Improving a nanobody's grip on a response regulator, one substitution at a time

The target is a response regulator from Pseudomonadota, and the binder is a nanobody, a single antibody domain that meets its partner mainly through three loops, CDR1 to CDR3. The chemical problem is a mixed surface. Greasy and aromatic side chains on the target's helices want to be covered, but acidic and basic groups sit among them, and each needs a suitable partner or at least no clash of charge. Every structure here is a computed model, and every gain, loss or tie is a computational estimate, not a measurement.

Target sequence: MVLDDDPFVTDLVSRELRNASYRIRVANDVDAAFELLTCHQVGVVLSDQSMPKLTGTEFLGRVKQLYPQTVRLLFSAYRNFELATAAINLGAVHHFLTKPWNPNELNQLIAQAFTTHARMAWRSPACSNELALSLCRKAPTS
Starting nanobody sequence: QVQLVETGGGLVQPGGSLRLSCTASGFPVKNYIMTWYRQAPGKQRELVAVITRKNDRTNYTDSVRGRFTISRDNTKNMVYLQMNSLKPEDTAVYYCNVLTSYSWGQGTQVTVSS

Residues are numbered sequentially along each chain. In the starting model, the binder's CDR1 and CDR2 lie along target residues Asp31, Phe34, Glu35 and Thr38, where binder Arg53 forms a salt bridge with Glu35. Binder Asn59, also in CDR2, reaches target Leu66 and Tyr67. In CDR3, binder Leu99 covers target Phe34, Thr100 touches Lys53, and Tyr102 meets Leu54 and Glu58. Each mutant below is built on the best design so far.

The first mutant carries Y102H, in CDR3. With Y102H in place, the target is predicted to be engaged far better than by the starting design. Tyr102 packs against target Leu54 and Glu58 and hydrogen-bonds to Glu58; His102 keeps only that hydrogen bond. Histidine is smaller and can carry a positive charge, which may suit an acidic neighbor. Y102H is carried forward.

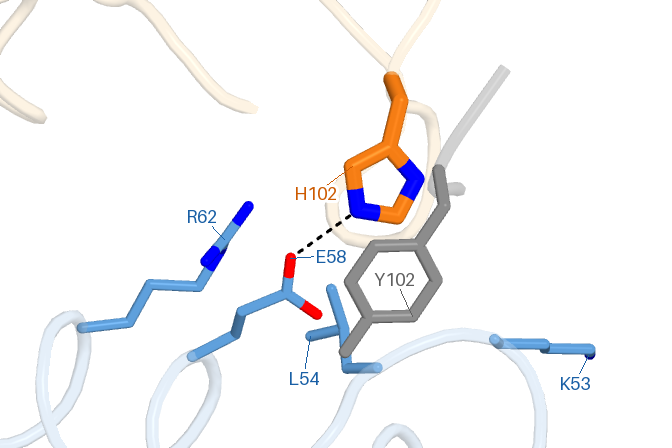
Y102H: the old tyrosine in gray and the new histidine in orange, with target residues Lys53, Leu54, Glu58 and Arg62 in blue. The close-ups each come from a single predicted structure, whose polar contacts are dashed; some don't hold up in repeat predictions, and the text doesn't count them.

Next comes D56N, in CDR2. In the D56N variant, the bond with the target is predicted to be about as strong as in the best design so far. Neither Asp56 nor Asn56 makes a steady contact with the target, so removing the negative charge probably has little to act on. The substitution is not kept.

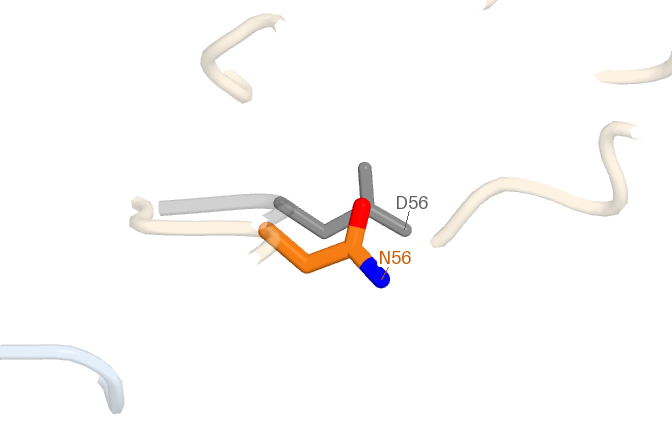
D56N: the old and new side chains, with no target residue close enough to be drawn.

The next mutant combines N59L, in CDR2, with L99I, in CDR3. One would expect it to bind the target more weakly than the best design so far. Asn59 hydrogen-bonds to the backbone of target Leu66 and packs on Tyr67; Leu59 packs on Thr38, Leu66 and Tyr67 but cannot make a side-chain hydrogen bond. Ile99 still covers target Phe34 and adds Arg62. The lost polar contact may matter, but the two substitutions cannot be judged separately. Neither is kept.

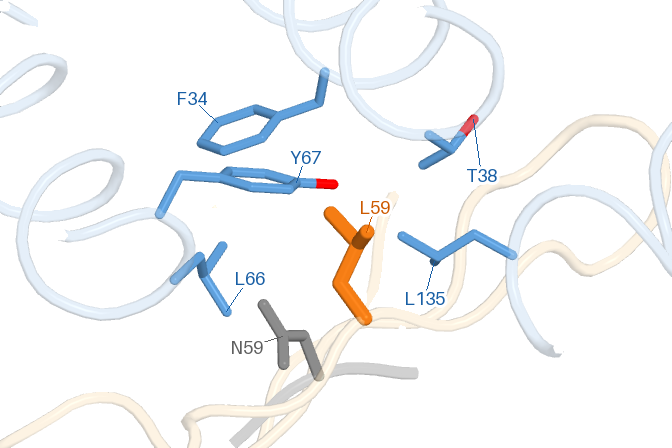
N59L, from the mutant that also carries L99I, with target residues Phe34, Thr38, Leu66, Tyr67 and Leu135.

T52P changes another CDR2 residue. With T52P in place, the target is predicted to be engaged worse than by the best design so far. Thr52 touches target Glu35 and Thr38, whereas Pro52 touches only Thr38. Proline also lacks threonine's hydroxyl group, so it is probably a poorer neighbor for the acidic Glu35. Thr52 stays.

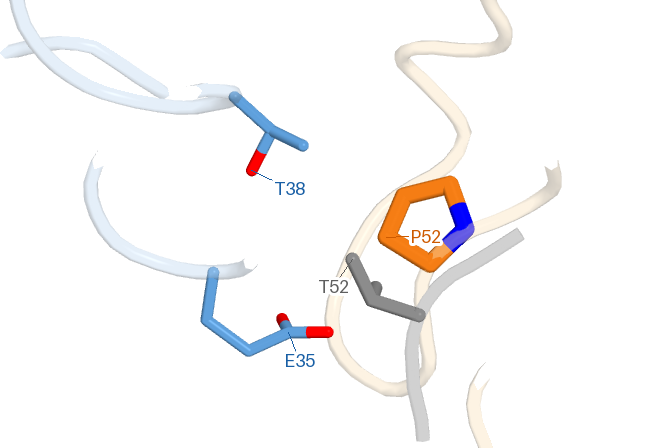
T52P, with target residues Glu35 and Thr38.

R53G, also in CDR2, strips a long charged side chain down to a hydrogen. In the R53G variant, the bond with the target is predicted to be weaker than in the best design so far. Arg53 has a salt bridge to target Glu35 as well as a hydrogen bond from its own backbone. Gly53 keeps the backbone bond but not the salt bridge, and that missing charge pairing is the likely cost. Arg53 stays.

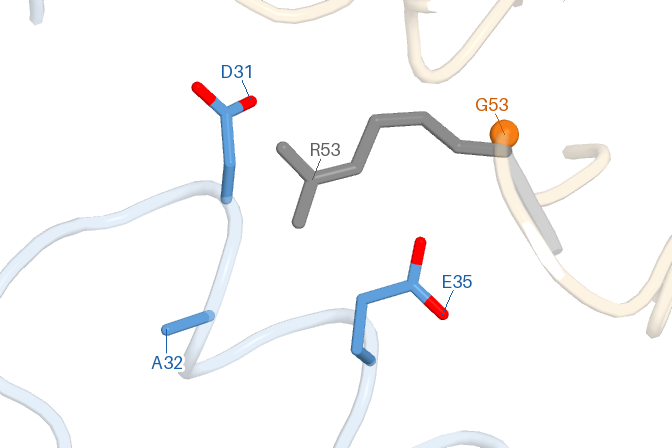
R53G, with target residues Asp31, Ala32 and Glu35.

L99A turns to CDR3. One would expect the L99A variant to bind the target much more weakly than the best design so far. Leu99 packs on target Phe34. For the alanine mutant, the modelling settles on no reliable placement, so its contacts cannot be read. Alanine may simply be too small to cover the aromatic ring. Leu99 stays.

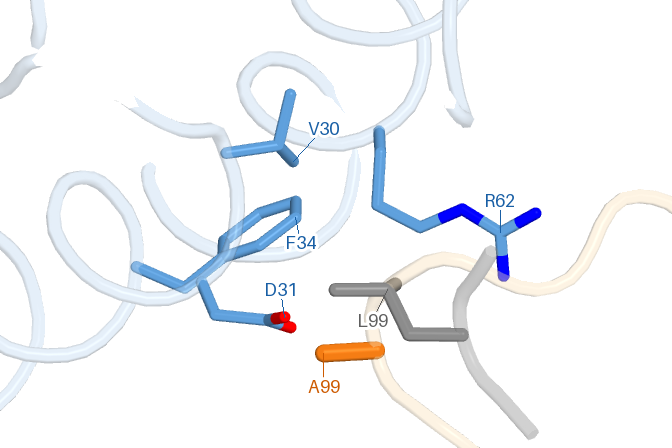
L99A, with target residues Val30, Asp31, Phe34 and Arg62.

N59W places a large aromatic side chain in CDR2. With N59W in place, the target is predicted to be engaged far worse than by the best design so far. Asn59 bonds to the backbone of target Leu66 and packs on Tyr67. Again the model gives no dependable arrangement for the mutant, so what replaces those contacts is unknown; tryptophan's bulk is a plausible obstacle. Asn59 stays.

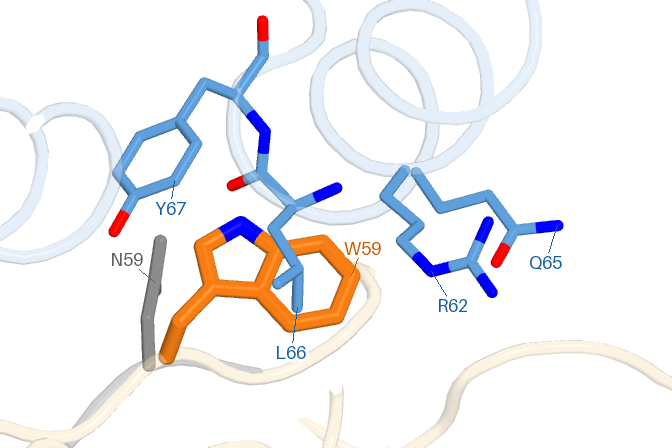
N59W, laid onto the earlier design's pose, with target residues Arg62, Gln65, Leu66 and Tyr67.

R57L replaces a charged CDR2 side chain with a greasy one. In the R57L variant, the bond with the target is predicted to be about as strong as in the best design so far. Arg57 packs on target Thr38, Cys39 and Cys136; Leu57 keeps all three and adds Arg137. Arginine's charge has no acidic partner here, so losing it probably costs little. The substitution is not kept.

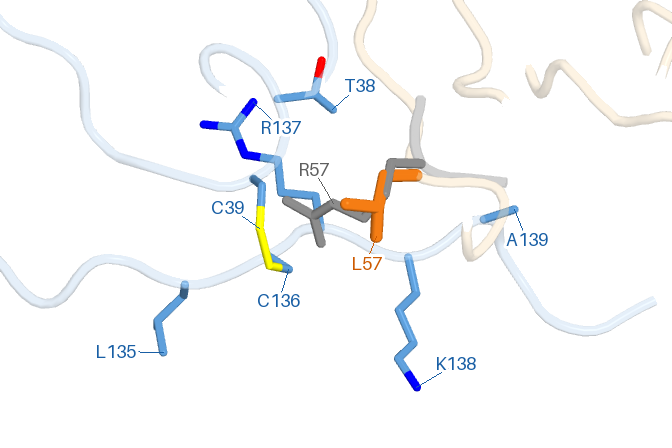
R57L, with target residues Thr38, Cys39, Leu135, Cys136, Arg137, Lys138 and Ala139.

R57P tests the same position with a compact, rigid residue. One would expect the R57P variant to bind the target about as tightly as the best design so far. Pro57 still packs on target Thr38 and Cys39 but gives up Cys136. Elsewhere, binder Arg53 loses its backbone hydrogen bond to Glu35, while His102 gains packing on Glu58. As with leucine, the position seems tolerant of losing its charge. Arg57 stays.

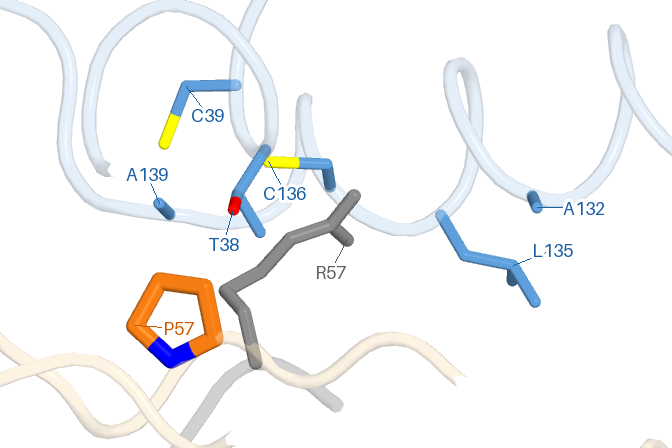
R57P, with target residues Thr38, Cys39, Ala132, Leu135, Cys136 and Ala139.

T100D introduces a negative charge in CDR3. With T100D in place, the target is predicted to be engaged far worse than by the best design so far. Thr100 packs on target Val30, Lys53 and Leu54. Asp100 retains only Lys53 and comes close to target Asp31, which has the same charge. Repulsion there probably outweighs any attraction to the lysine. Thr100 stays.

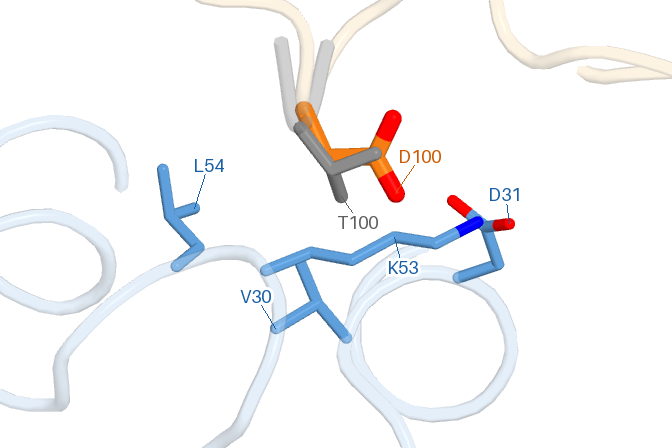
T100D, with target residues Val30, Asp31, Lys53 and Leu54.

R53Y returns to the arginine in CDR2. In the R53Y variant, the bond with the target is predicted to be weaker than in the best design so far. Tyr53 keeps the backbone hydrogen bond to target Glu35 but, being uncharged, cannot form the salt bridge. Binder Lys54 now packs on Glu35, which does not appear to make up the difference. Arg53 stays.

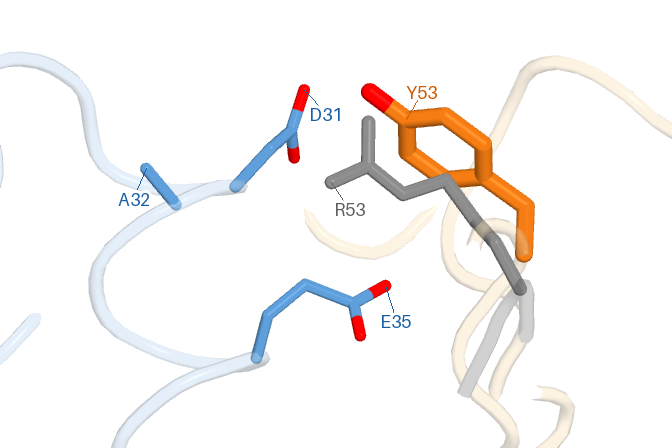
R53Y, with target residues Asp31, Ala32 and Glu35.

I33M is in CDR1. One would expect the I33M variant to bind the target much more weakly than the best design so far. Ile33 packs on target Asp31 and Glu35; Met33 keeps Asp31 but exchanges Glu35 for Phe34. Both side chains are greasy and similar in size, and these contacts do not explain so large a drop. Ile33 stays.

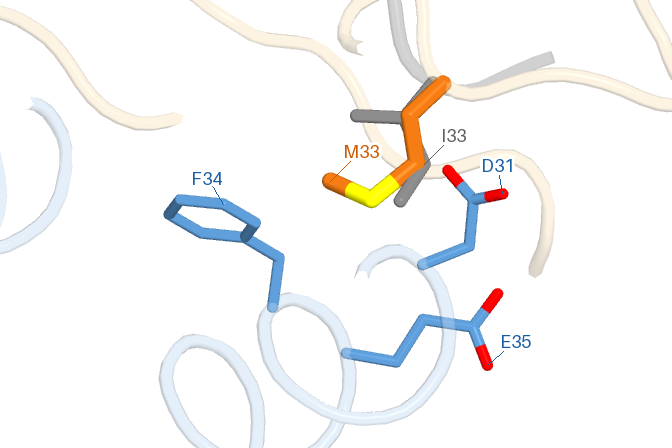
I33M, with target residues Asp31, Phe34 and Glu35.

L99F puts an aromatic ring in CDR3. With L99F in place, the target is predicted to be engaged better than by the best design so far. Leu99 packs on target Phe34 alone. Phe99 covers Phe34, Leu54, Phe59 and Arg62, and its backbone hydrogen-bonds to Arg62. The larger, aromatic side chain probably helps by covering more of this greasy patch. L99F joins Y102H in the design carried forward.

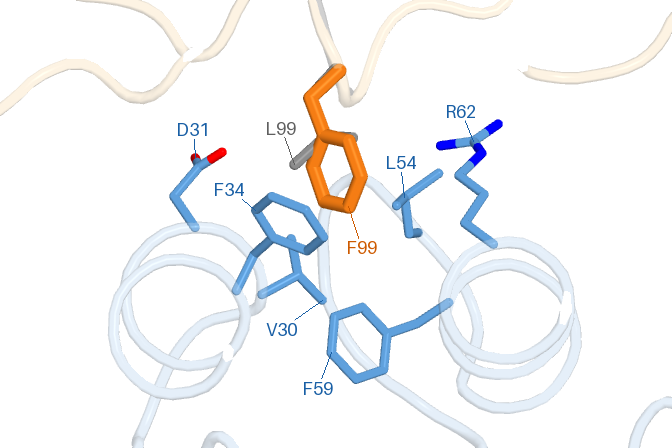
L99F, with target residues Val30, Asp31, Phe34, Leu54, Phe59 and Arg62.

The next mutant pairs V50A with N59D, both in CDR2. In this double variant, the bond with the target is predicted to be stronger than in the best design so far. Val50 packs on target Phe34 and Leu66; Ala50 keeps only Phe34. Asn59 bonds to the backbone of Leu66 and to Tyr67; Asp59 keeps the Tyr67 bond and its packing there. Contacts are lost overall, so they do not explain the gain, nor can it be assigned to either substitution. Both are carried forward.

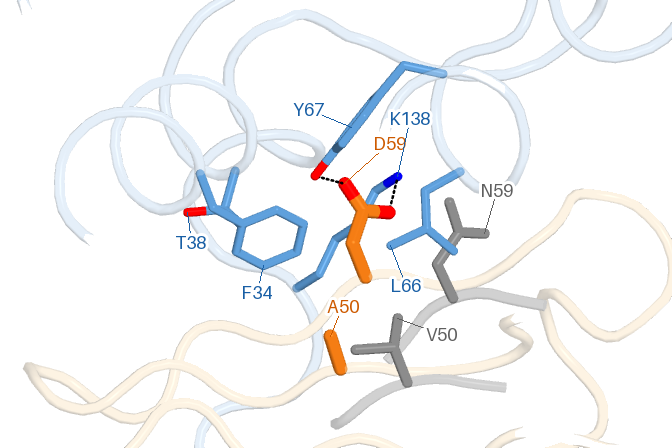
N59D and V50A, with target residues Phe34, Thr38, Leu66, Tyr67 and Lys138.

H102Y restores the original CDR3 tyrosine in this new setting. One would expect the H102Y variant to bind the target more weakly than the best design so far. His102 hydrogen-bonds to and packs on target Glu58. Tyr102 does both as well, and adds Lys53 and Leu54, so the listed contacts would suggest the opposite result. The preference for histidine nonetheless matches the first comparison at this position. His102 stays.

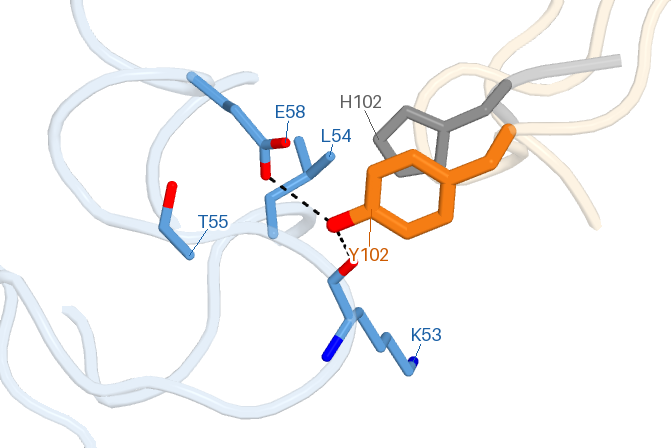
H102Y, with target residues Lys53, Leu54, Thr55 and Glu58.

The best design overall therefore carries Y102H, L99F, V50A and N59D. It is predicted to bind far better than the starting nanobody, though its modelled interface earns only moderate confidence.

Final nanobody sequence: QVQLVETGGGLVQPGGSLRLSCTASGFPVKNYIMTWYRQAPGKQRELVAAITRKNDRTDYTDSVRGRFTISRDNTKNMVYLQMNSLKPEDTAVYYCNVFTSHSWGQGTQVTVSS

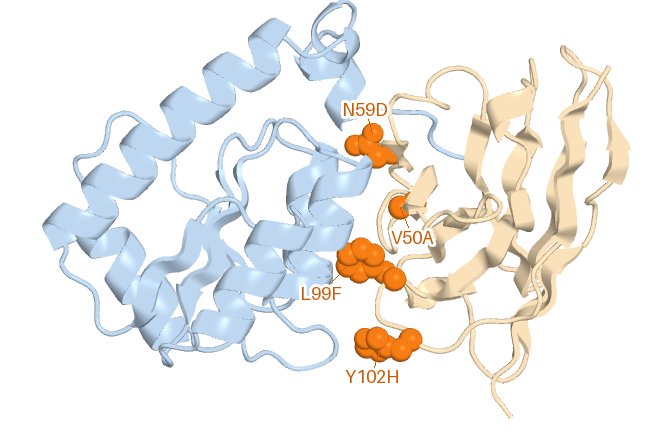
The whole complex, with the target in pale blue, the binder in pale orange, and the side chains that differ from the start as orange spheres.

What does this target want from a binder? The predictions favor a large aromatic side chain at binder position 99, set against target Phe34, Leu54, Phe59 and Arg62; alanine there looks much too small. They favor arginine at 53, where its charge can pair with target Glu35, since both glycine and tyrosine lose that pairing and fare worse. At 102, histidine beside target Glu58 is preferred to tyrosine in two different settings, even though tyrosine touches more.

Position 59 appears to suit a modest polar residue facing target Tyr67. Tryptophan fares badly there, while the evidence on leucine and aspartate is less certain because each arrived with a second substitution. For the same reason, alanine at 50 is supported only together with aspartate at 59. Threonine at 52 and isoleucine at 33 are best left alone on this evidence, and a negative charge at 100, near target Asp31, is one to avoid. Positions 56 and 57 tolerate the changes tried, which leaves them free for other needs. The broader lesson is to match charge and size to each part of the surface, and not to trust a count of contacts alone.